# Binder variants against a chemotaxis receptor 4HB MCP domain protein

The target is a chemotaxis methyl-accepting receptor HlyB-like 4HB MCP domain-containing protein from Planctomycetota.

Target sequence: MNKGDLEGVKTRLVEGRTALLSMLDEKDKAKQAEYNAKIKKVTAEINTMIPSMVEKEKGTACEGKLNELKEAWVIFRDGRDNNVIPALLAGRVDEAKAIGTGIQKERFARVNSIVDGLLAQT

Starting minibinder: GFREAFERLYELAKRKGGAQEIRRLFEESYRLFEEAERGGDPARFKMASIEVKYYIELIERVLER

Predicted complex (target, then binder):
Amino acid sequence: MNKGDLEGVKTRLVEGRTALLSMLDEKDKAKQAEYNAKIKKVTAEINTMIPSMVEKEKGTACEGKLNELKEAWVIFRDGRDNNVIPALLAGRVDEAKAIGTGIQKERFARVNSIVDGLLAQT
Amino acid sequence: GFREAFERLYELAKRKGGAQEIRRLFEESYRLFEEAERGGDPARFKMASIEVKYYIELIERVLER
């Protein structure tokens, strides 16, 4: 398992989460859009990286954990992109914050726990 | 610091619904804040700091209800 790939995913997870948290309190629409663009950029990168890692580790001891990572990432990503961000952009700020710092916090923790577990084995 | 601020607000809010869940989330973020500070990881420190401050705001809002 390539540690650089895992660290790359972890870095992008942190960058995206930080941008989302900053976006939740941002009132300037231009700055909101900048945070959203950063989220979209790192998300597109992770969407490429995780399946590539799964393919590279096919048949290895890491495959099962990488598939768990892929599933956890999809749940976290979709909750952010389909629920938090749309609510925020629609002006439903309290709803966006409640989801973004409630269940999404647990989902983020799950994703990071899997990455950390893989790093500890590598 | 953050822990003292949160604990003062939590003691006032703990009988209200949702306060215990906010405390759980605060504790997780505060642990990450301490780890990032000790390890000198600026990106994780920034992320955890924003979250910790947000949970202090949330517990404060519970008091306002």

All structures and outcomes here are computed predictions, with no laboratory assay behind any verdict.

## 1. S29Q and M47K

Binder Ser29, on helix 2, hydrogen-bonds to target Lys105, while binder Met47, on helix 3, rests against target Val14, Arg17 and Phe108. What happens with S29Q and M47K?

Prediction: Affinity is expected to fall, so the starting design remains the current lead. The variant cannot be placed reliably on the target. Lysine may be a poor match for a partly hydrophobic patch that already carries a positive charge, though the longer side chain at binder position 29 could also contribute.

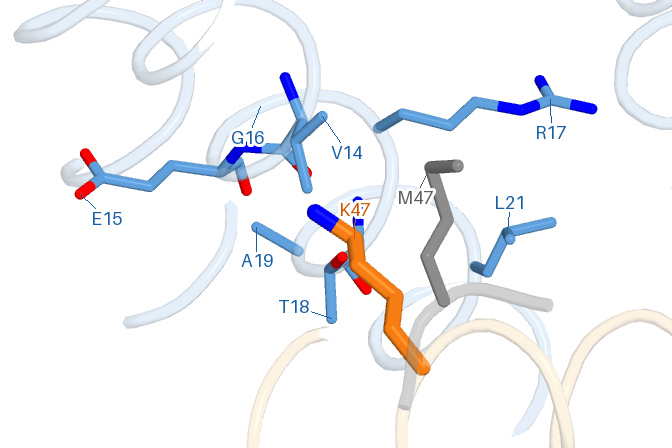
M47K overlaid on the earlier pose near target Val14, Arg17 and Thr18, with the old side chain gray, the new one orange and target residues blue. These views use one predicted model apiece and draw its polar contacts as dashes; the text follows the consensus of the predictions, so the two can differ.

## 2. L25Q

Leu25, on binder helix 2, lies against target Lys105. What does L25Q do?

Prediction: Computed binding is essentially unchanged, and the swap is not kept. Binder Gln25 makes a backbone hydrogen bond with target Lys105. That lysine gains contact with binder Tyr55 and trades its salt bridge from binder Glu51 to Glu28, so gains and losses may cancel.

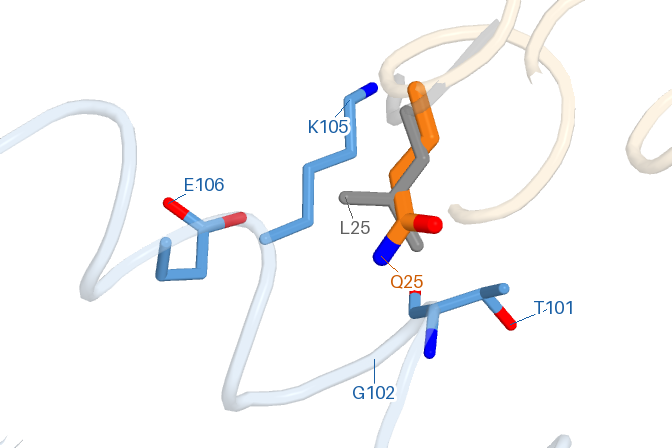
L25Q beside target Thr101, Gly102, Lys105 and Glu106.

## 3. E28Y and I50Y

Binder Glu28, on helix 2, touches target Lys105, and binder Ile50, on helix 3, meets target Leu21. How does a variant with E28Y and I50Y fare?

Prediction: The pair is predicted to impair binding and is dropped. No dependable bound arrangement emerges. The aromatic rings may be too bulky for these sites, but neither swap can be blamed alone.

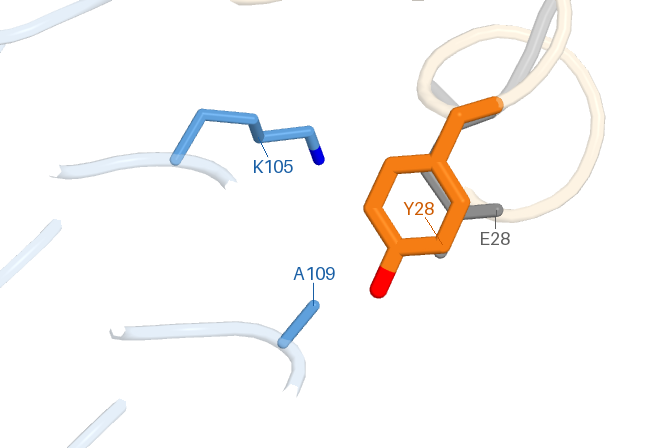
E28Y superimposed on the earlier pose, with target Lys105 and Ala109.

## 4. Y54E and Y55N

On binder helix 3, Tyr54 contacts target Lys97 and Thr101, while Tyr55 leans on that threonine and hydrogen-bonds to its backbone. What follows from Y54E and Y55N?

Prediction: Modelled affinity is lower, and the current lead stands. The variant's placement is uncertain. Replacing both rings with smaller polar groups plausibly removes nonpolar cover from target Thr101.

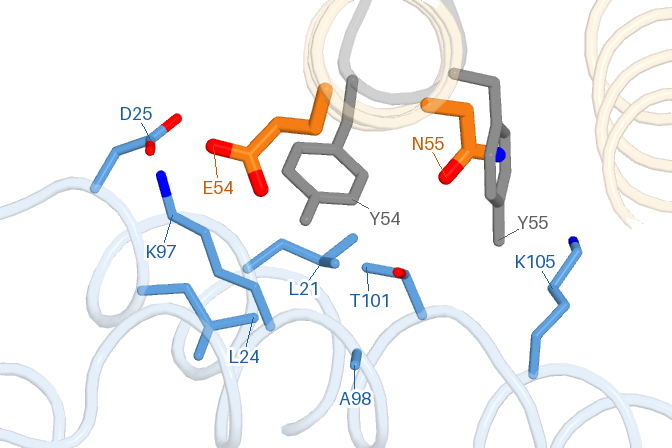
Y54E and Y55N laid over the earlier pose, near target Leu24, Lys97 and Thr101.

## 5. L25V and L58I

Binder Leu25 contacts target Lys105, and binder Leu58, on helix 3, just grazes target Thr101. What is the effect of L25V with L58I?

Prediction: These swaps are expected to reduce affinity, and neither is retained. There is no trustworthy complex from which to read contacts. Both new residues branch close to the backbone, which generally suits a helix less well than leucine does and may matter here.

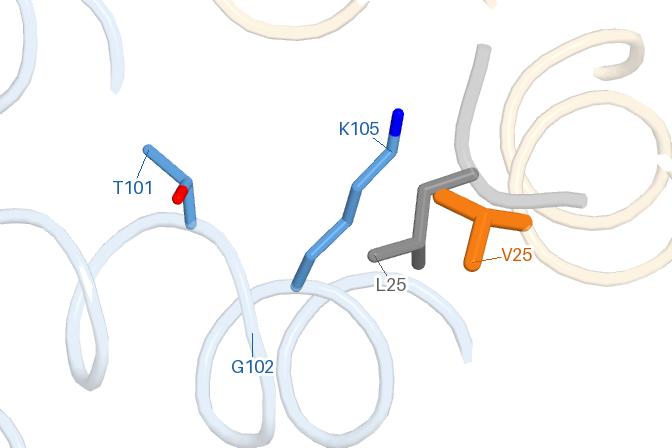
L25V with target Thr101, Gly102 and Lys105.

## 6. Y54I

The ring of binder Tyr54 sits against target Lys97 and Thr101. How does the design respond to Y54I?

Prediction: Computed binding is greatly improved, and this variant becomes the current lead. Binder Ile54 keeps both contacts and also reaches target Leu24. Binder Glu57 gains a salt bridge to target Lys97, and binder Arg61 settles against target Asp94, although binder Arg44 and Glu51 lose some packing. The swap is made alone, so the credit is its own: a compact hydrophobic side chain probably fits here better than a long ring, letting the helix seat more snugly.

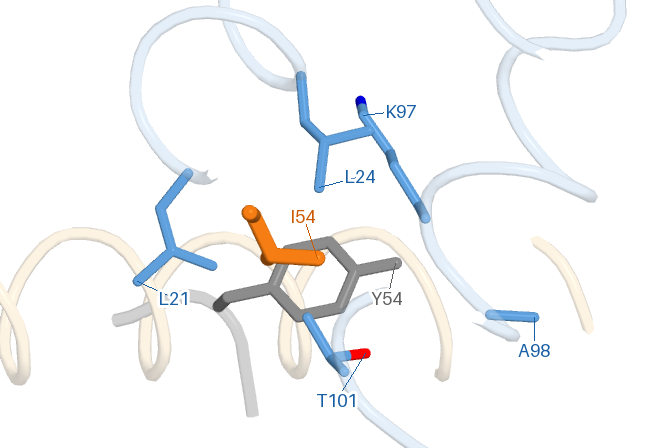
Y54I among target Leu21, Leu24, Lys97 and Thr101.

## 7. E28W

Binder Glu28 lies alongside target Lys105. What does E28W bring?

Prediction: Modelled affinity is far lower, so glutamate stays. Tryptophan still touches target Lys105, but that lysine loses its hydrogen bond to binder Ser29 and its salt bridge to binder Glu51. The bridge from binder Arg24 to target Glu106 also goes. A large neutral ring in place of an acid seems to disturb this whole polar network.

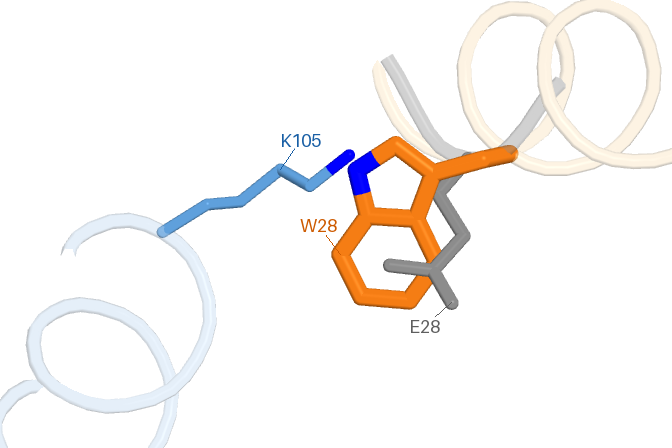
E28W next to target Lys105.

## 8. L58A and R61D

Toward the end of binder helix 3, Leu58 brushes target Lys97, Ala98 and Thr101, and Arg61 forms a closely packed salt bridge with target Asp94. What comes of L58A and R61D?

Prediction: Computed binding is reduced, and the current lead is kept. Neither new residue holds a lasting contact, and binder Ile54 parts from target Leu24 and Lys97. An acid cannot replace arginine as a partner for target Asp94, and alanine offers little surface, so either swap could loosen this end.

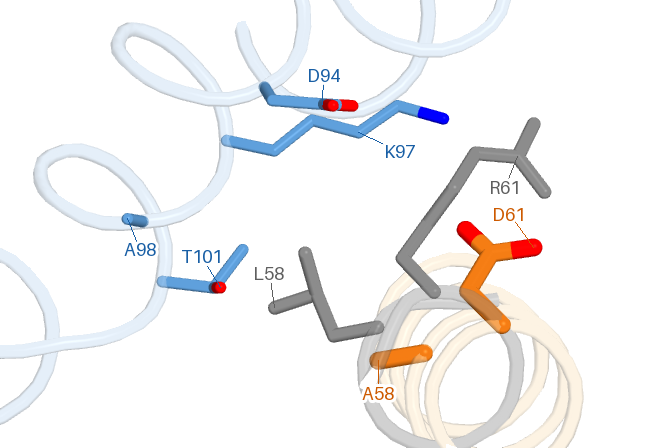
L58A and R61D with target Asp94, Lys97, Ala98 and Thr101.

## 9. L25N and I54V

Binder Leu25 touches target Lys105, while binder Ile54 nestles among target Leu24, Lys97 and Thr101. Where do L25N and I54V leave the design?

Prediction: A large drop in affinity is expected, and both swaps are discarded. Binder Asn25 still meets target Lys105, but binder Val54 reaches only target Thr101, and binder Arg24 loses its bridge to target Glu106. Valine may be too short to fill the site, though asparagine, a poor helix former, could share the cost.

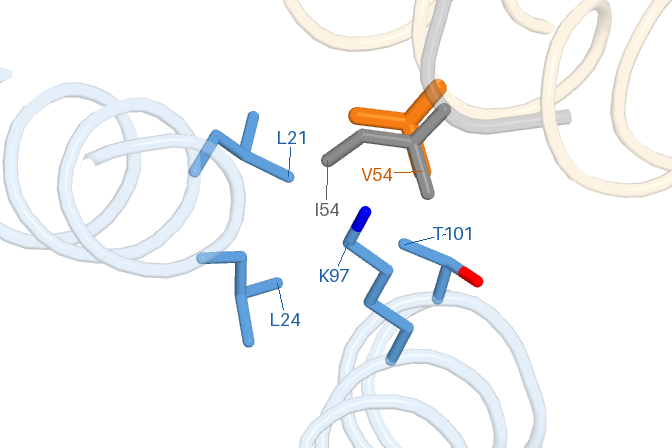
I54V amid target Leu21, Leu24, Lys97 and Thr101.

## 10. E57R and L58F

Glu57, on binder helix 3, pairs with target Lys97 but sits near the like-charged target Asp25. Binder Leu58 skims target Lys97, Ala98 and Thr101. What do E57R and L58F do together?

Prediction: They are predicted to impair binding severely and are not carried forward. Binder Arg57 forms a salt bridge with target Asp25, and binder Phe58 presses on target Lys97. However, binder Ile54 loses that lysine, binder Arg61 loses packing with target Asp94, and binder Arg24 no longer pairs with target Glu106. The added bulk may displace neighbours, outweighing the new charge pair.

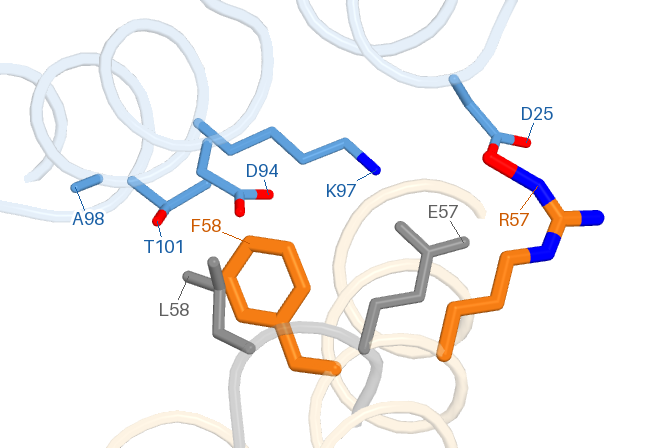
E57R and L58F near target Asp25, Asp94 and Lys97.

## 11. G39K and E57S

Gly39, on binder helix 2, has no consistent target contact, while binder Glu57 bridges to target Lys97 close to target Asp25. How do G39K and E57S compare with the current lead?

Prediction: Modelled affinity is higher, and both swaps join Y54I in the current lead. Binder Ser57 hydrogen-bonds to target Lys97, probably keeping a useful link while relieving repulsion from target Asp25. Binder Lys39 finds no stable partner on the target, but replacing glycine could steady the helix, so the credit cannot be assigned.

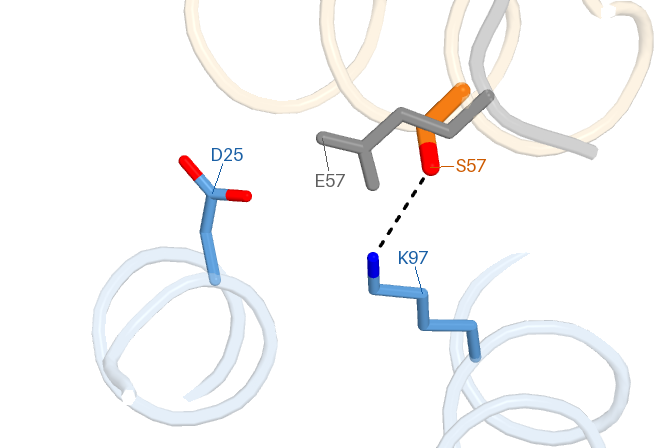
E57S with target Asp25 and Lys97.

## 12. L25E and R44S

Binder Leu25 rests on target Lys105. Arg44, on binder helix 3, touches target Val14 and hydrogen-bonds to target Asn112, near the positive target Lys10. What results from L25E and R44S?

Prediction: The pair is expected to reduce affinity and is set aside. Binder Glu25 makes a salt bridge and a backbone hydrogen bond with target Lys105 but approaches target Glu106. The lysine also switches from binder Glu51 to Glu28, and binder Ser44 falls out of contact. Repulsion between the acids, the loss of arginine's contacts, or both may be responsible.

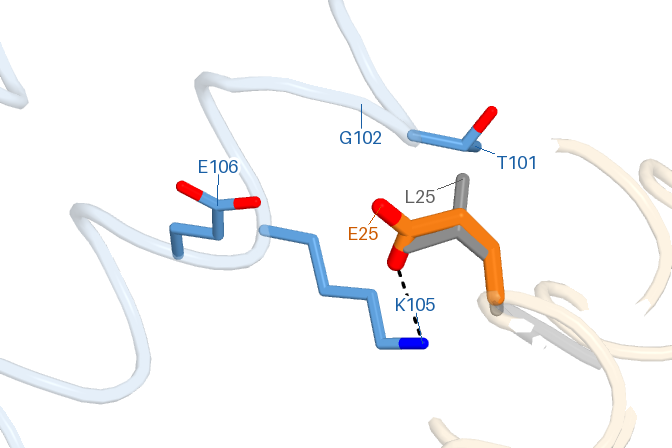
L25E alongside target Gly102, Lys105 and Glu106.

## 13. L32V

Leu32, on binder helix 2, makes only glancing contact with target Lys105. What changes with L32V?

Prediction: Computed binding is about the same, so the current lead keeps leucine. Valine has no persistent contact with the target, which suggests that this position at the rim contributes little.

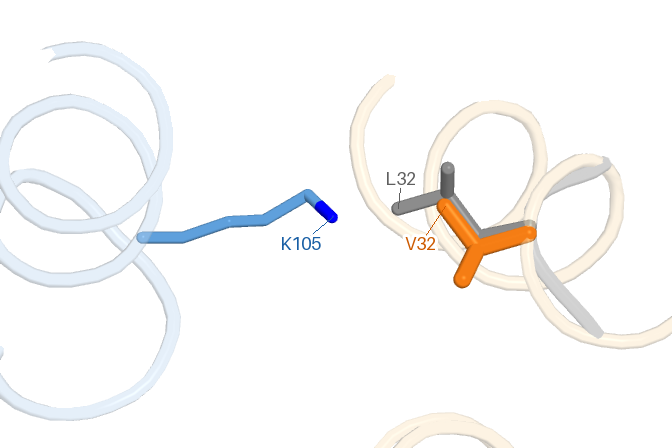
L32V shown with target Lys105.

## 14. E51R and Y55K

Glu51, on binder helix 3, forms salt bridges with target Arg17 and Lys105 and touches target Leu21. Binder Tyr55 contacts target Thr101 and hydrogen-bonds to its backbone. What happens with E51R and Y55K?

Prediction: Modelled affinity is much lower, and neither swap is adopted. No reliable binding position is found. Arginine between positive target residues would probably turn attraction into repulsion, and the new lysine may compound it, but their effects are not separated.

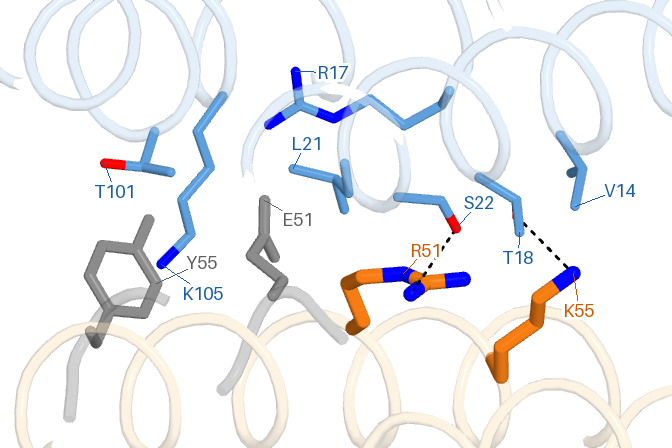
E51R and Y55K with target Arg17, Leu21, Thr101 and Lys105.

## 15. Y55L and L63A

Binder Tyr55 engages target Thr101 through packing and a hydrogen bond to its backbone, whereas Leu63, further along binder helix 3, has no regular target contact. How do Y55L and L63A fare?

Prediction: They are expected to enhance affinity, and both enter the current lead. Binder Leu55 stays against target Thr101 without the hydrogen bond, and binder Ala63 remains off the interface. Binder Leu25 shifts its packing to target Gly102, while target Lys105 moves its salt bridge from binder Glu51 to Glu28. A compact nonpolar fit may matter more than the lost bond, although an indirect effect of L63A is possible.

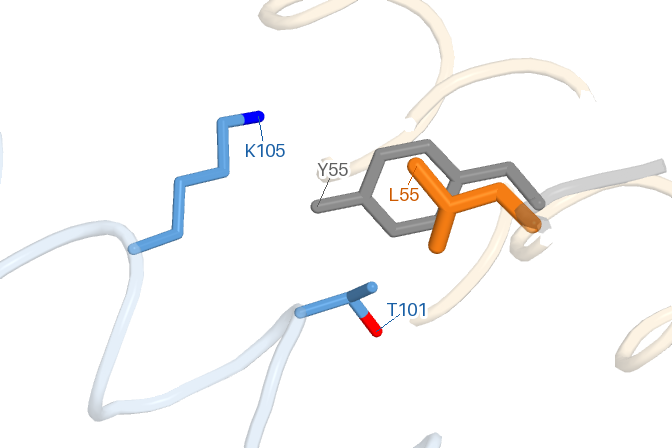
Y55L beside target Thr101 and Lys105.

## 16. L25A and R44L

Binder Leu25 now covers target Gly102 and has a backbone hydrogen bond with target Lys105. Binder Arg44 hydrogen-bonds to target Asn112, near target Lys10. What is the effect of L25A and R44L?

Prediction: Computed binding is roughly unchanged, and the current lead stays. Binder Ala25 only brushes target Thr101 and Lys105, binder Leu44 grazes target Val14, and binder Met47 gains contact with target Thr18. Neither original side chain appears essential, though removing a positive charge near target Lys10 may offset the lost contacts.

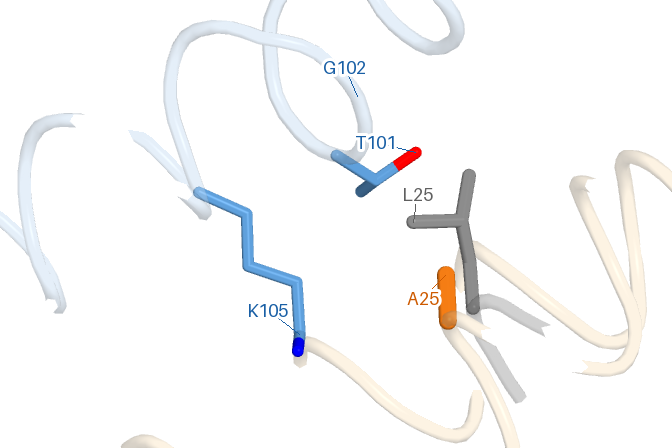
L25A near target Thr101, Gly102 and Lys105.

## 17. I50K and L55F

Binder Ile50 lies against target Leu21 and Ser22, and binder Leu55 against target Thr101. What follows from I50K and L55F?

Prediction: Modelled binding is sharply reduced, so both swaps are dropped. The complex is too uncertain to show contacts. Burying a charge against target Leu21 is a plausible cause, and phenylalanine may also fit less well than leucine.

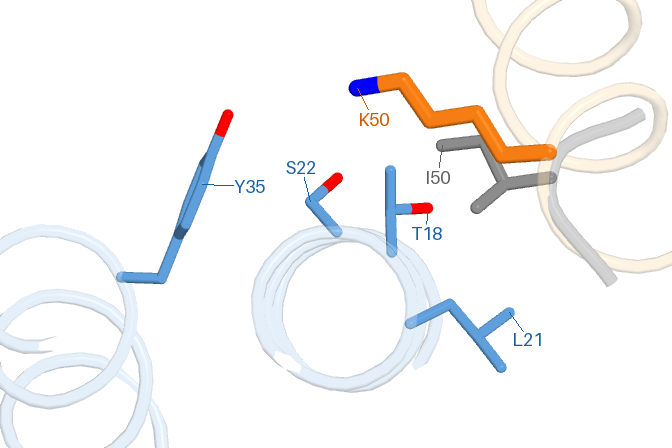
I50K mapped onto the earlier pose, with target Thr18, Leu21, Ser22 and Tyr35.

## 18. E51Y and L58D

Binder Glu51 pairs with target Arg17 and touches target Leu21 and Lys105, while binder Leu58 leans on target Lys97. What do E51Y and L58D do?

Prediction: The swaps are predicted to impair binding greatly, and the current lead is retained. The variant has no credible docked arrangement. Tyrosine cannot supply the charge that complements target Arg17, and aspartate lacks leucine's nonpolar surface, so either could account for the loss.

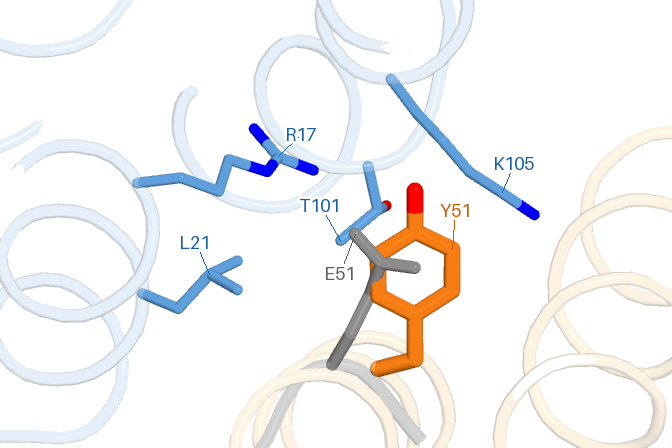
E51Y set onto the earlier pose, among target Arg17, Leu21, Thr101 and Lys105.

## Which design ranks highest?

The best design carries G39K, Y54I, Y55L, E57S and L63A. Its predicted binding is far better than that of the start, and its interface is modelled with confidence.

Final sequence: GFREAFERLYELAKRKGGAQEIRRLFEESYRLFEEAERKGDPARFKMASIEVKILISLIERVAER

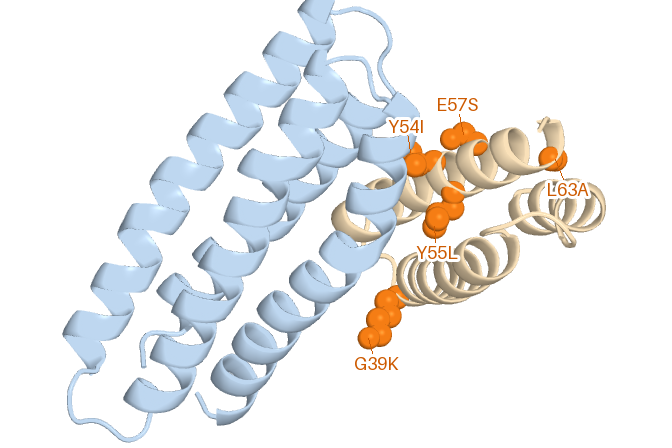
The whole final complex, with the target pale blue, the binder pale orange and side chains that differ from the start as orange spheres.

## What does this target want from a binder?

The predictions favor a nonpolar, nonaromatic stripe along binder helix 3. In it, Met47 covers target Val14, Arg17 and Phe108, Ile50 meets target Leu21 and Ser22, and Ile54, Leu55 and Leu58 together cover target Leu21, Leu24, Lys97 and Thr101. Isoleucine at binder position 54 has the clearest support, since evidence for the others comes from paired swaps.

Around that stripe, they favor complementary polar groups: an acid at binder position 51 for target Arg17, arginine at 61 for target Asp94, and a small neutral hydrogen-bonding residue at 57 for target Lys97. On binder helix 2, Glu28 and Ser29 hold target Lys105, and Arg24 pairs with target Glu106. Binder positions 25, 32 and 44 tolerate some substitutions.

The predictions argue most directly against a bulky ring at binder position 28. With the caution due to paired swaps, they also disfavor positive charges at 47, 50, 51 and 55, shrinking 54 to valine, enlarging 57 and 58 together, and acids at 25, 54, 58 and 61.